How does a protein grip a surface where greasy side chains sit among charges and exposed backbone? That is the chemical problem at this site on a CENP-V/GFA domain-containing protein, a patch of strands, helices and loops. Burying hydrocarbon is generally favorable, but each polar group that loses its water needs a new partner.

The target sequence is: MIKGQCLCGAIQYEYLGEIEQSILCYCQHCKLAQGSVAGWNSPLDQSKFRIVQGIKYLKEYFHTEHKARVFCMECASPIYSYRKDLAGVIRLRLGTVTEGSIPAPTEEFFTEQKPDFLDIKK

The binder is a nanobody, which starts as: QVQLVETGGGLVQPGGSLRLSCTASGFTFDDYVMNWVRQAPGKGLEWLSGISDGGGLIYYADSVKGRFTISRDNAKNTLYLQMNSLQPDDTAVYFCAKSDGFPRTTEVSRGDFDYWGQGTQVTVSS

Every structure and outcome here is a computed prediction, plausible but untested by experiment. Numbering runs sequentially along each chain, without an antibody scheme. Each step makes substitutions in the incumbent, the best binder so far, in or around its binding loops, CDR1 to CDR3.

Problem: True or false: p.Tyr32Phe, p.Val33Tyr and p.Asp100Leu together change predicted binding very little.

Solution: False; predicted binding deteriorates sharply. In the incumbent, Val33 of CDR1 rests on target Ile55, which Tyr32 grazes, while Asp100 of CDR3 hydrogen-bonds with the backbone of target Gly54 and Ile55. The variant has no reliable pose. Leucine cannot form side-chain hydrogen bonds and tyrosine may crowd the contact, but their effects cannot be separated.

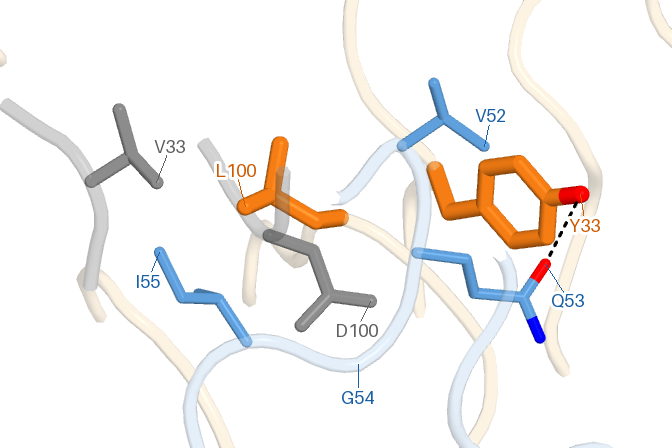
Binder p.Asp100Leu and p.Val33Tyr near target Gly54 and Ile55, with old side chains gray, new ones orange and target residues blue. In every panel, a dashed line is a polar contact in that particular model; a bond that most other predictions lack is treated as absent in the text.

Problem: Would a variant with p.Tyr59Ser, p.Phe102Ile and p.Arg104His be a stronger or weaker candidate?

Solution: Much weaker, the prediction suggests. Binder Tyr59, in CDR2, hydrogen-bonds to the backbone of target Gln46 and Phe49. In CDR3, Phe102 lies against target Arg50 and Ile51, and Arg104 forms a salt bridge with target Glu14. Shortening all three side chains probably removes too much, and no dependable pose remains.

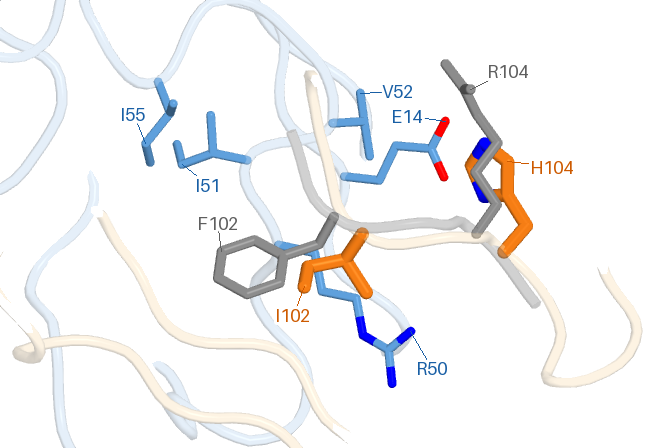
Binder p.Arg104His and p.Phe102Ile, overlaid on the incumbent's pose, near target Glu14, Arg50 and Ile51.

Problem: Is the nanobody predicted to bind better with p.Tyr59Asp and p.Phe102Asn?

Solution: No, far worse. Both of the binder's original rings press against target Arg50, whose long, flat-tipped side chain suits aromatic partners. Small polar replacements presumably cannot cover that surface, and the variant cannot be placed with confidence.

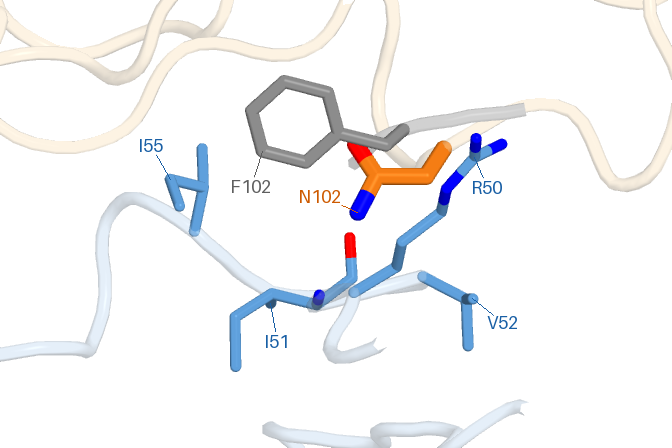
Binder p.Phe102Asn, overlaid on the incumbent's pose, near target Arg50 and Ile51.

Problem: Is the variant with p.Tyr32Arg and p.Arg104Glu a poorer binder than the incumbent?

Solution: Yes, it is predicted to be far poorer. Binder Arg104 pairs with target Glu14 and leans on target Val52, so glutamate may turn attraction into repulsion. The new arginine also puts a charge where binder Tyr32 skims target Ile55. Without a trustworthy pose, either could be responsible.

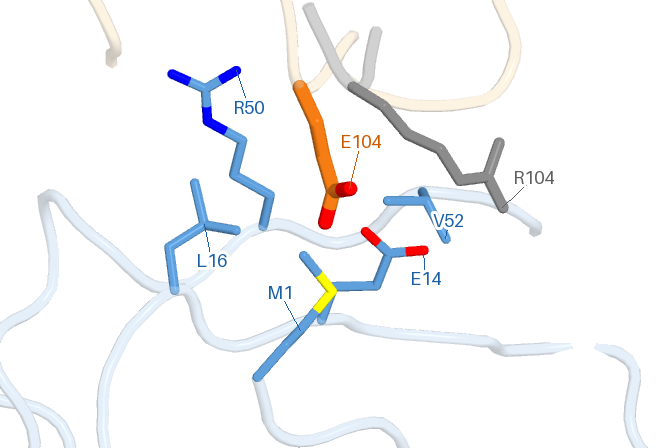
Binder p.Arg104Glu, overlaid on the incumbent's pose, near target Glu14 and Val52.

Problem: True or false: p.Tyr32Met with p.Val33Ile leaves predicted binding much as it is.

Solution: False; it falls steeply. Both binder positions face target Ile55, Val33 closely and Tyr32 only marginally. The replacements are hydrophobic, yet no convincing pose emerges. Shape may matter here, though the contacts do not explain so large a loss.

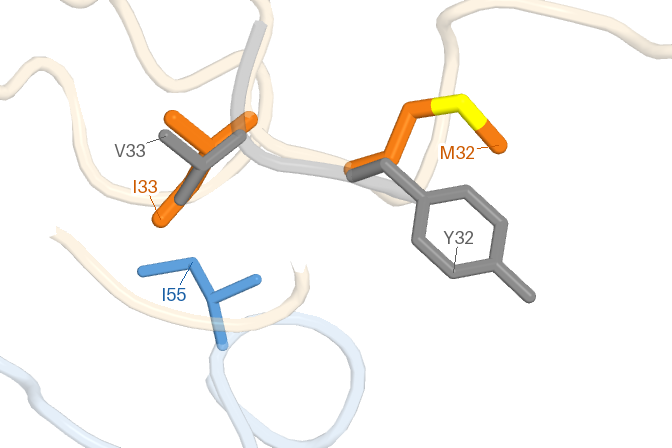
Binder p.Val33Ile and p.Tyr32Met beside target Ile55.

Problem: Would p.Phe102Leu alone make a stronger or weaker candidate?

Solution: A far weaker one, as modelled. Binder Phe102 covers target Arg50 and Ile51 while its backbone hydrogen-bonds to that of Ile51. Leucine offers the same backbone and is still greasy, but the pose becomes uncertain. This isolated change suggests that the ring's breadth and flatness matter.

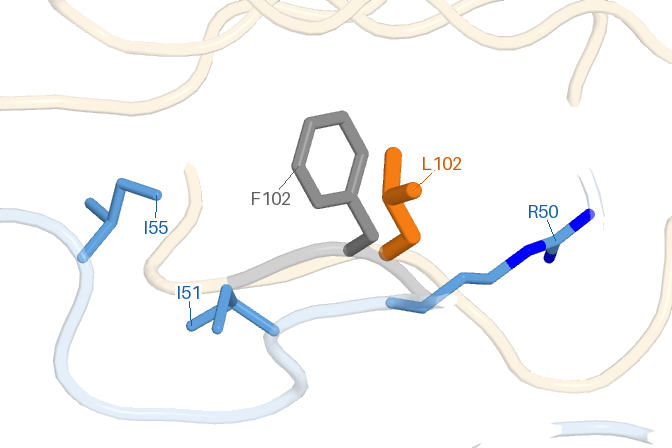
Binder p.Phe102Leu, overlaid on the incumbent's pose, near target Arg50 and Ile51.

Problem: Does the nanobody bind better with p.Ser52Glu, p.Asp100Val and p.Gly101Gln?

Solution: No, it is expected to bind much worse. Glutamate brings charge to where binder Ser52 meets target Ile55, and valine cannot copy the aspartate's side-chain bond to target Gly54. Glutamine adds bulk where binder Gly101 passes the target strand from Ile51 to Gln53. Any of these might explain why no clear pose appears.

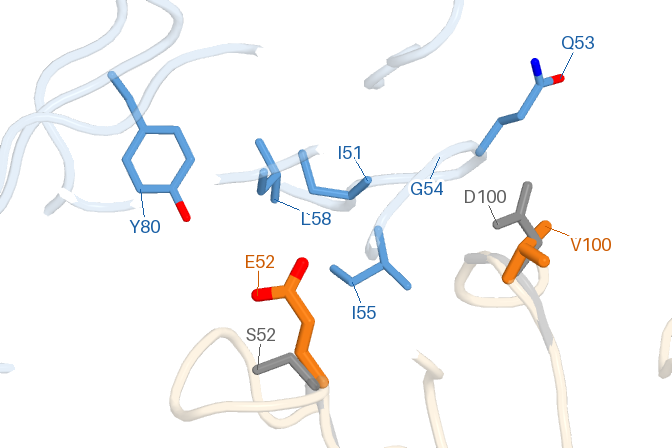
Binder p.Asp100Val and p.Ser52Glu, overlaid on the incumbent's pose, near target Gly54 and Ile55.

Problem: Is the p.Ser52Phe variant a poorer binder than the incumbent?

Solution: No, it is predicted to be better. Serine at this CDR2 position contacts target Ile55, whereas phenylalanine also reaches target Leu58, plausibly burying more hydrocarbon. Nearby, the backbone of binder Gly55 gains hydrogen bonds to target Glu60 and Tyr80, and binder Tyr59 settles against target Gln46. This variant replaces the starting design as incumbent.

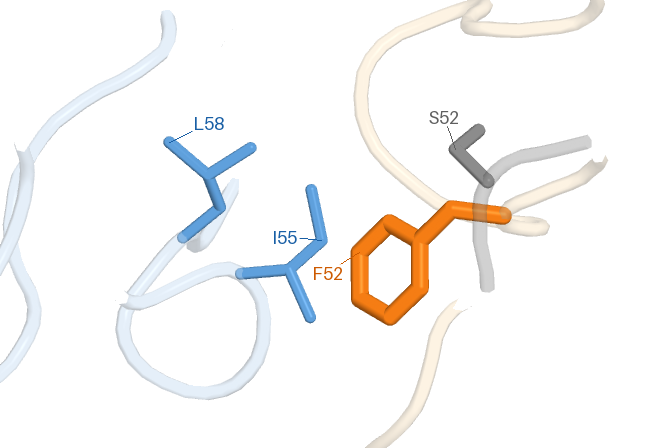
Binder p.Ser52Phe beside target Ile55 and Leu58.

Problem: True or false: adding p.Tyr59Trp and p.Ser99Arg makes little difference to predicted binding.

Solution: False; it worsens greatly. Binder Tyr59 lies along target Gln46 and Arg50 and hydrogen-bonds to the backbone of target Phe49. Tryptophan is larger and lacks the hydroxyl, while arginine may not fit where binder Ser99 brushes target Ile55. The variant's placement is too uncertain to say which matters more.

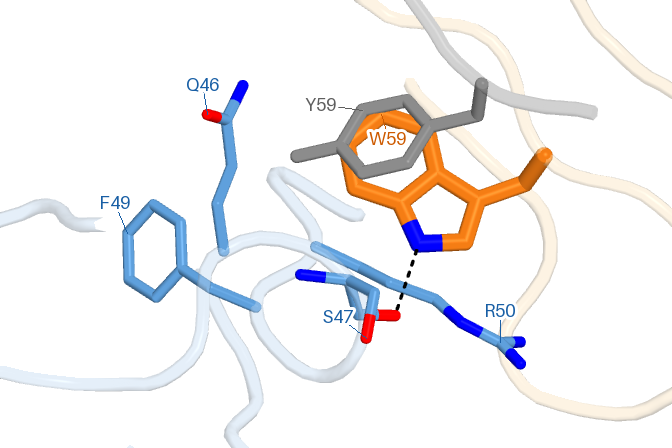
Binder p.Tyr59Trp near target Gln46, Ser47, Phe49 and Arg50.

Problem: Would p.Gly56Ala with p.Arg104Ile give a stronger or weaker candidate?

Solution: Stronger, by prediction, and both join the incumbent. Binder Ala56 keeps glycine's backbone hydrogen bond to target Gln46. Binder Ile104 rests against target Arg50, giving up arginine's contacts with target Glu14 and Val52, salt bridge included. Binder Gly55 also loses its bond to target Tyr80, and binder Tyr59 its packing with target Gln46. The salt bridge thus seems dispensable; the gain could reflect the new packing or a less flexible CDR2.

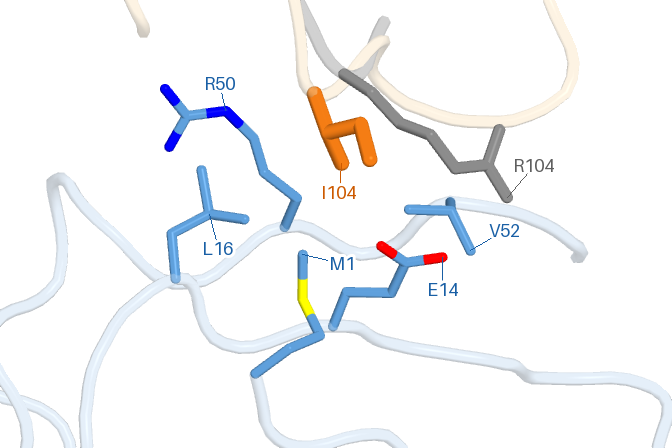
Binder p.Arg104Ile near target Glu14, Arg50 and Val52.

Problem: Does predicted binding improve with p.Gly54Lys and p.Gly101Tyr?

Solution: No, it becomes far worse. Where the glycines hardly reach the target, binder Lys54 now meets target Glu60 and binder Tyr101 meets target Val52. The contacts just lost by binder Gly55 and Tyr59 return, too. However, binder Asp100 loses its hydrogen bonds to target Gly54, and binder Ile104 leaves target Arg50. The added bulk may displace CDR3, costing more than the new contacts repay.

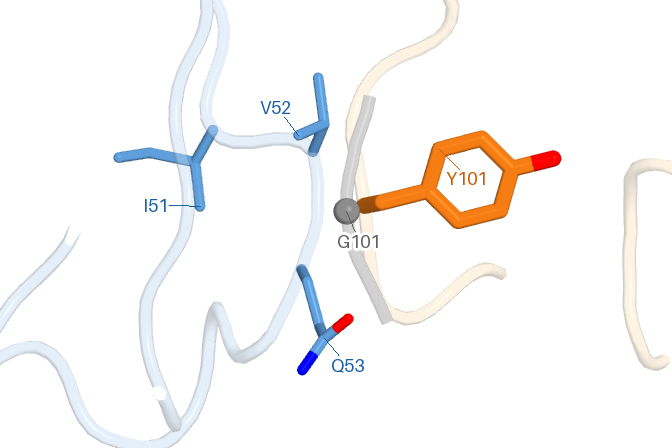
Binder p.Gly101Tyr beside target Ile51, Val52 and Gln53.

Problem: Do p.Tyr32Val, p.Asp100Asn and p.Pro103Asp make a poorer binder than the incumbent?

Solution: Yes, a much poorer one in the prediction. Binder Tyr32 lightly touches target Ile55 and Lys56, binder Asp100 bonds to target Gly54 and Ile55, and the backbone of binder Pro103 bonds to target Arg50. No credible pose survives. Losing proline's rigidity or aspartate's charge could unsettle CDR3, though the CDR1 change may contribute.

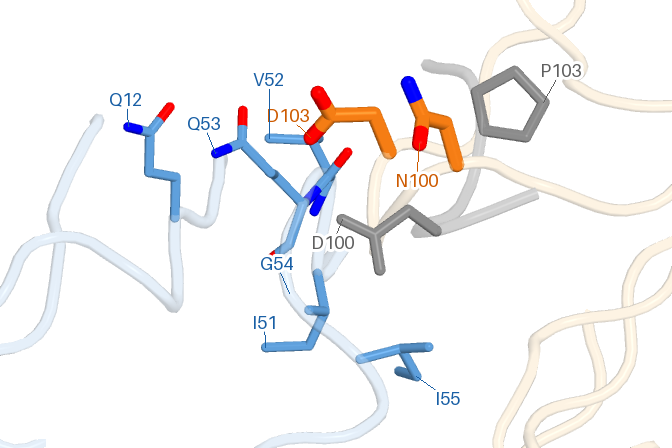
Binder p.Asp100Asn and p.Pro103Asp, overlaid on the incumbent's pose, near target Gln12 and Ile51 through Ile55.

Problem: True or false: p.Phe102Asn on its own hardly alters predicted binding.

Solution: False; it drops sharply. The incumbent's Phe102 lies on target Arg50 and pairs its backbone with target Ile51, whereas asparagine yields no reliable arrangement. Both a polar and a greasy replacement have now fared badly alone, which points to the ring itself.

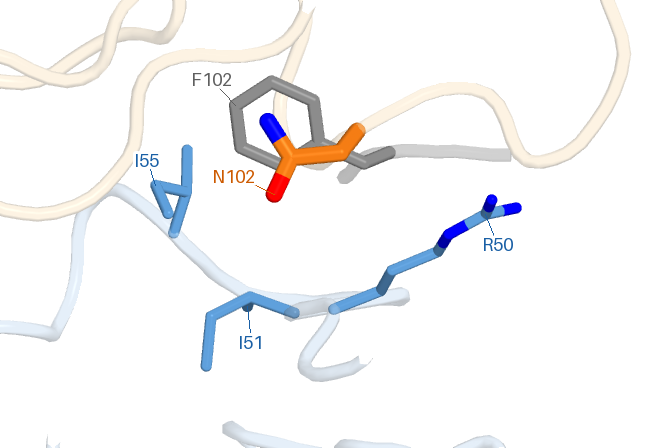
Binder p.Phe102Asn near target Arg50, Ile51 and Ile55.

Problem: Would the variant carrying p.Gly54Glu and p.Tyr59Leu be stronger or weaker?

Solution: Far weaker, as computed. Binder Leu59 still contacts target Ser47 and Arg50 but lacks tyrosine's hydrogen bond to target Phe49. Binder Glu54 finds no steady partner, perhaps repelled by target Glu60, which the glycine grazes. Binder Gly55 loses its bond to that glutamate, and binder Phe102 slips off target Arg50. Either substitution could be the cause.

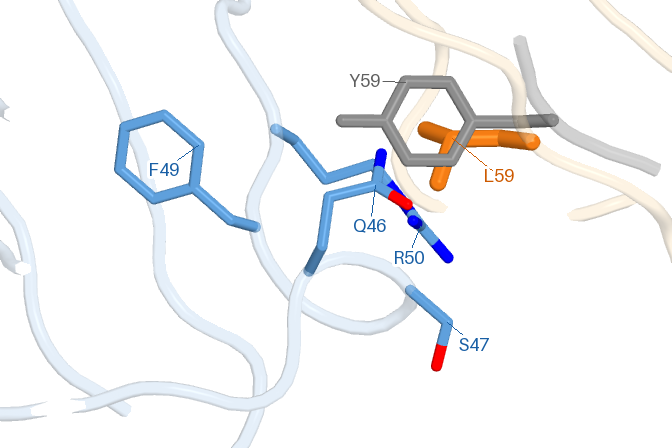
Binder p.Tyr59Leu near target Ser47, Phe49 and Arg50.

Problem: Does the nanobody bind better with p.Leu57Trp and p.Phe102Leu?

Solution: No, modelled binding is much worse. Binder Leu57 sits loosely near target Gln46, Ile51, Ile55, Leu58 and Tyr80. Tryptophan might fill or overfill that space, but there is no dependable pose to inspect. Removing binder Phe102 from target Arg50 is already costly alone, so this step says little about tryptophan.

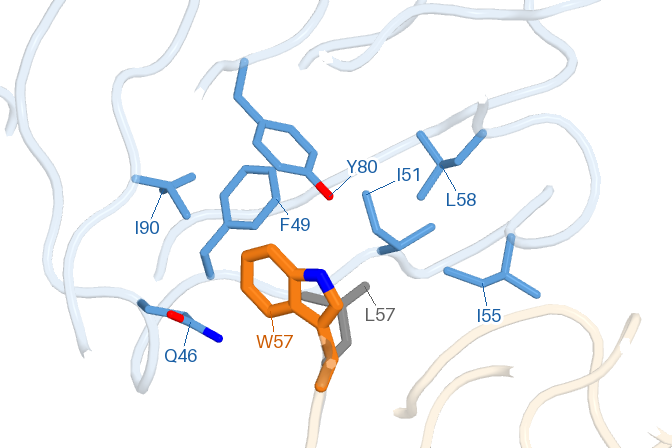
Binder p.Leu57Trp near target Gln46, Ile51, Leu58 and Tyr80.

Problem: Is the variant with p.Phe52Ser, p.Asp53Asn and p.Ala56Gln a poorer binder than the incumbent?

Solution: No, it is predicted to bind better, and all three are kept. Binder Gln56 retains the backbone bond to target Gln46, adds a hydrogen bond to target Tyr80 and lies against target Tyr80 and Tyr82. Binder Ser52, like the phenylalanine, contacts target Ile55. Binder Asn53 skims target Ile55 and Lys56, where aspartate has no steady contact.

Elsewhere, target Gln46 gains packing from binder Leu57 and a hydrogen bond from binder Tyr59, and binder Asp100 meets target Gln53, although binder Gly55 releases target Glu60. Glutamine's reach and amide tip offer a plausible explanation, but no variant isolates it.

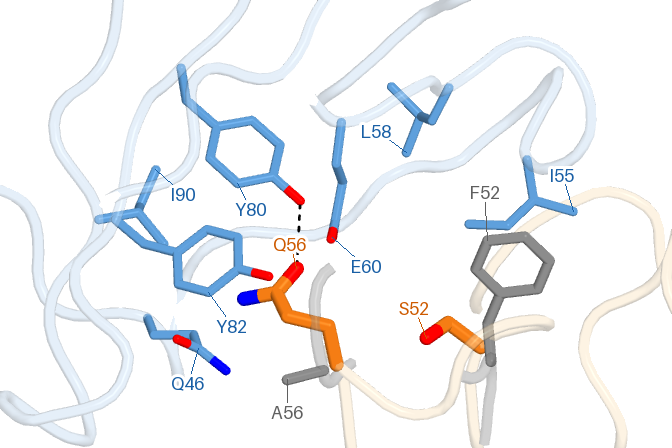
Binder p.Ala56Gln and p.Phe52Ser near target Gln46, Ile55, Tyr80 and Tyr82.

This variant is the best of the series and ranks far above the start, with a confidently predicted interface. Its net substitutions are p.Asp53Asn, p.Gly56Gln and p.Arg104Ile.

Its sequence is: QVQLVETGGGLVQPGGSLRLSCTASGFTFDDYVMNWVRQAPGKGLEWLSGISNGGQLIYYADSVKGRFTISRDNAKNTLYLQMNSLQPDDTAVYFCAKSDGFPITTEVSRGDFDYWGQGTQVTVSS

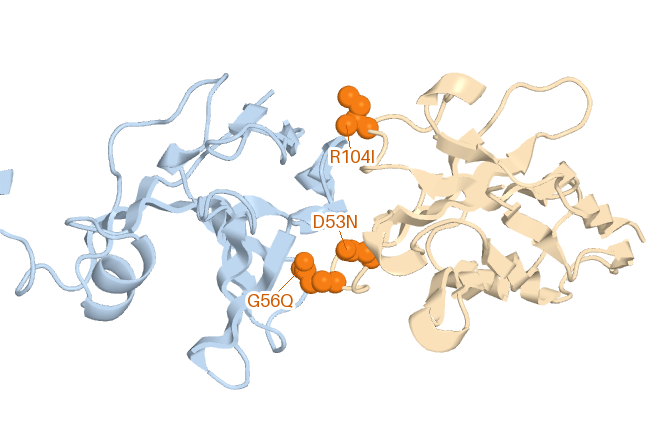
The whole final complex, with the target pale blue, the binder pale orange and side chains that differ from the start as orange spheres.

The predictions favor a binder that hydrogen-bonds to the target's exposed backbone while covering the neighboring side chains. The clearest preference is for an aromatic ring at binder position 102, over target Arg50 and Ile51. They also favor binder Tyr59, whose hydroxyl reaches the backbone of target Gln46 and Phe49, and binder Asp100 against target Gly54 and Ile55, though that evidence comes from combined substitutions.

Around this core, binder Val33 and Ser52 meet target Ile55, binder Asp31 meets target Lys56, and binder Leu57 meets target Gln46. Binder position 52 also accepts phenylalanine, which beats serine when compared alone. The top design has a long, neutral polar side chain at position 56, facing target Tyr80 and Tyr82, and a hydrophobic one at 104, against target Glu14 and Arg50.

The predictions argue against replacing binder Phe102 with a smaller, nonaromatic residue. More tentatively, they disfavor changing binder Tyr32, Val33, Tyr59 or Asp100, enlarging binder Gly54 or Gly101, and placing acidic side chains beside target Glu14 or Glu60. Above all, they favor extra packing that leaves the hydrogen bonds to the target's backbone largely intact.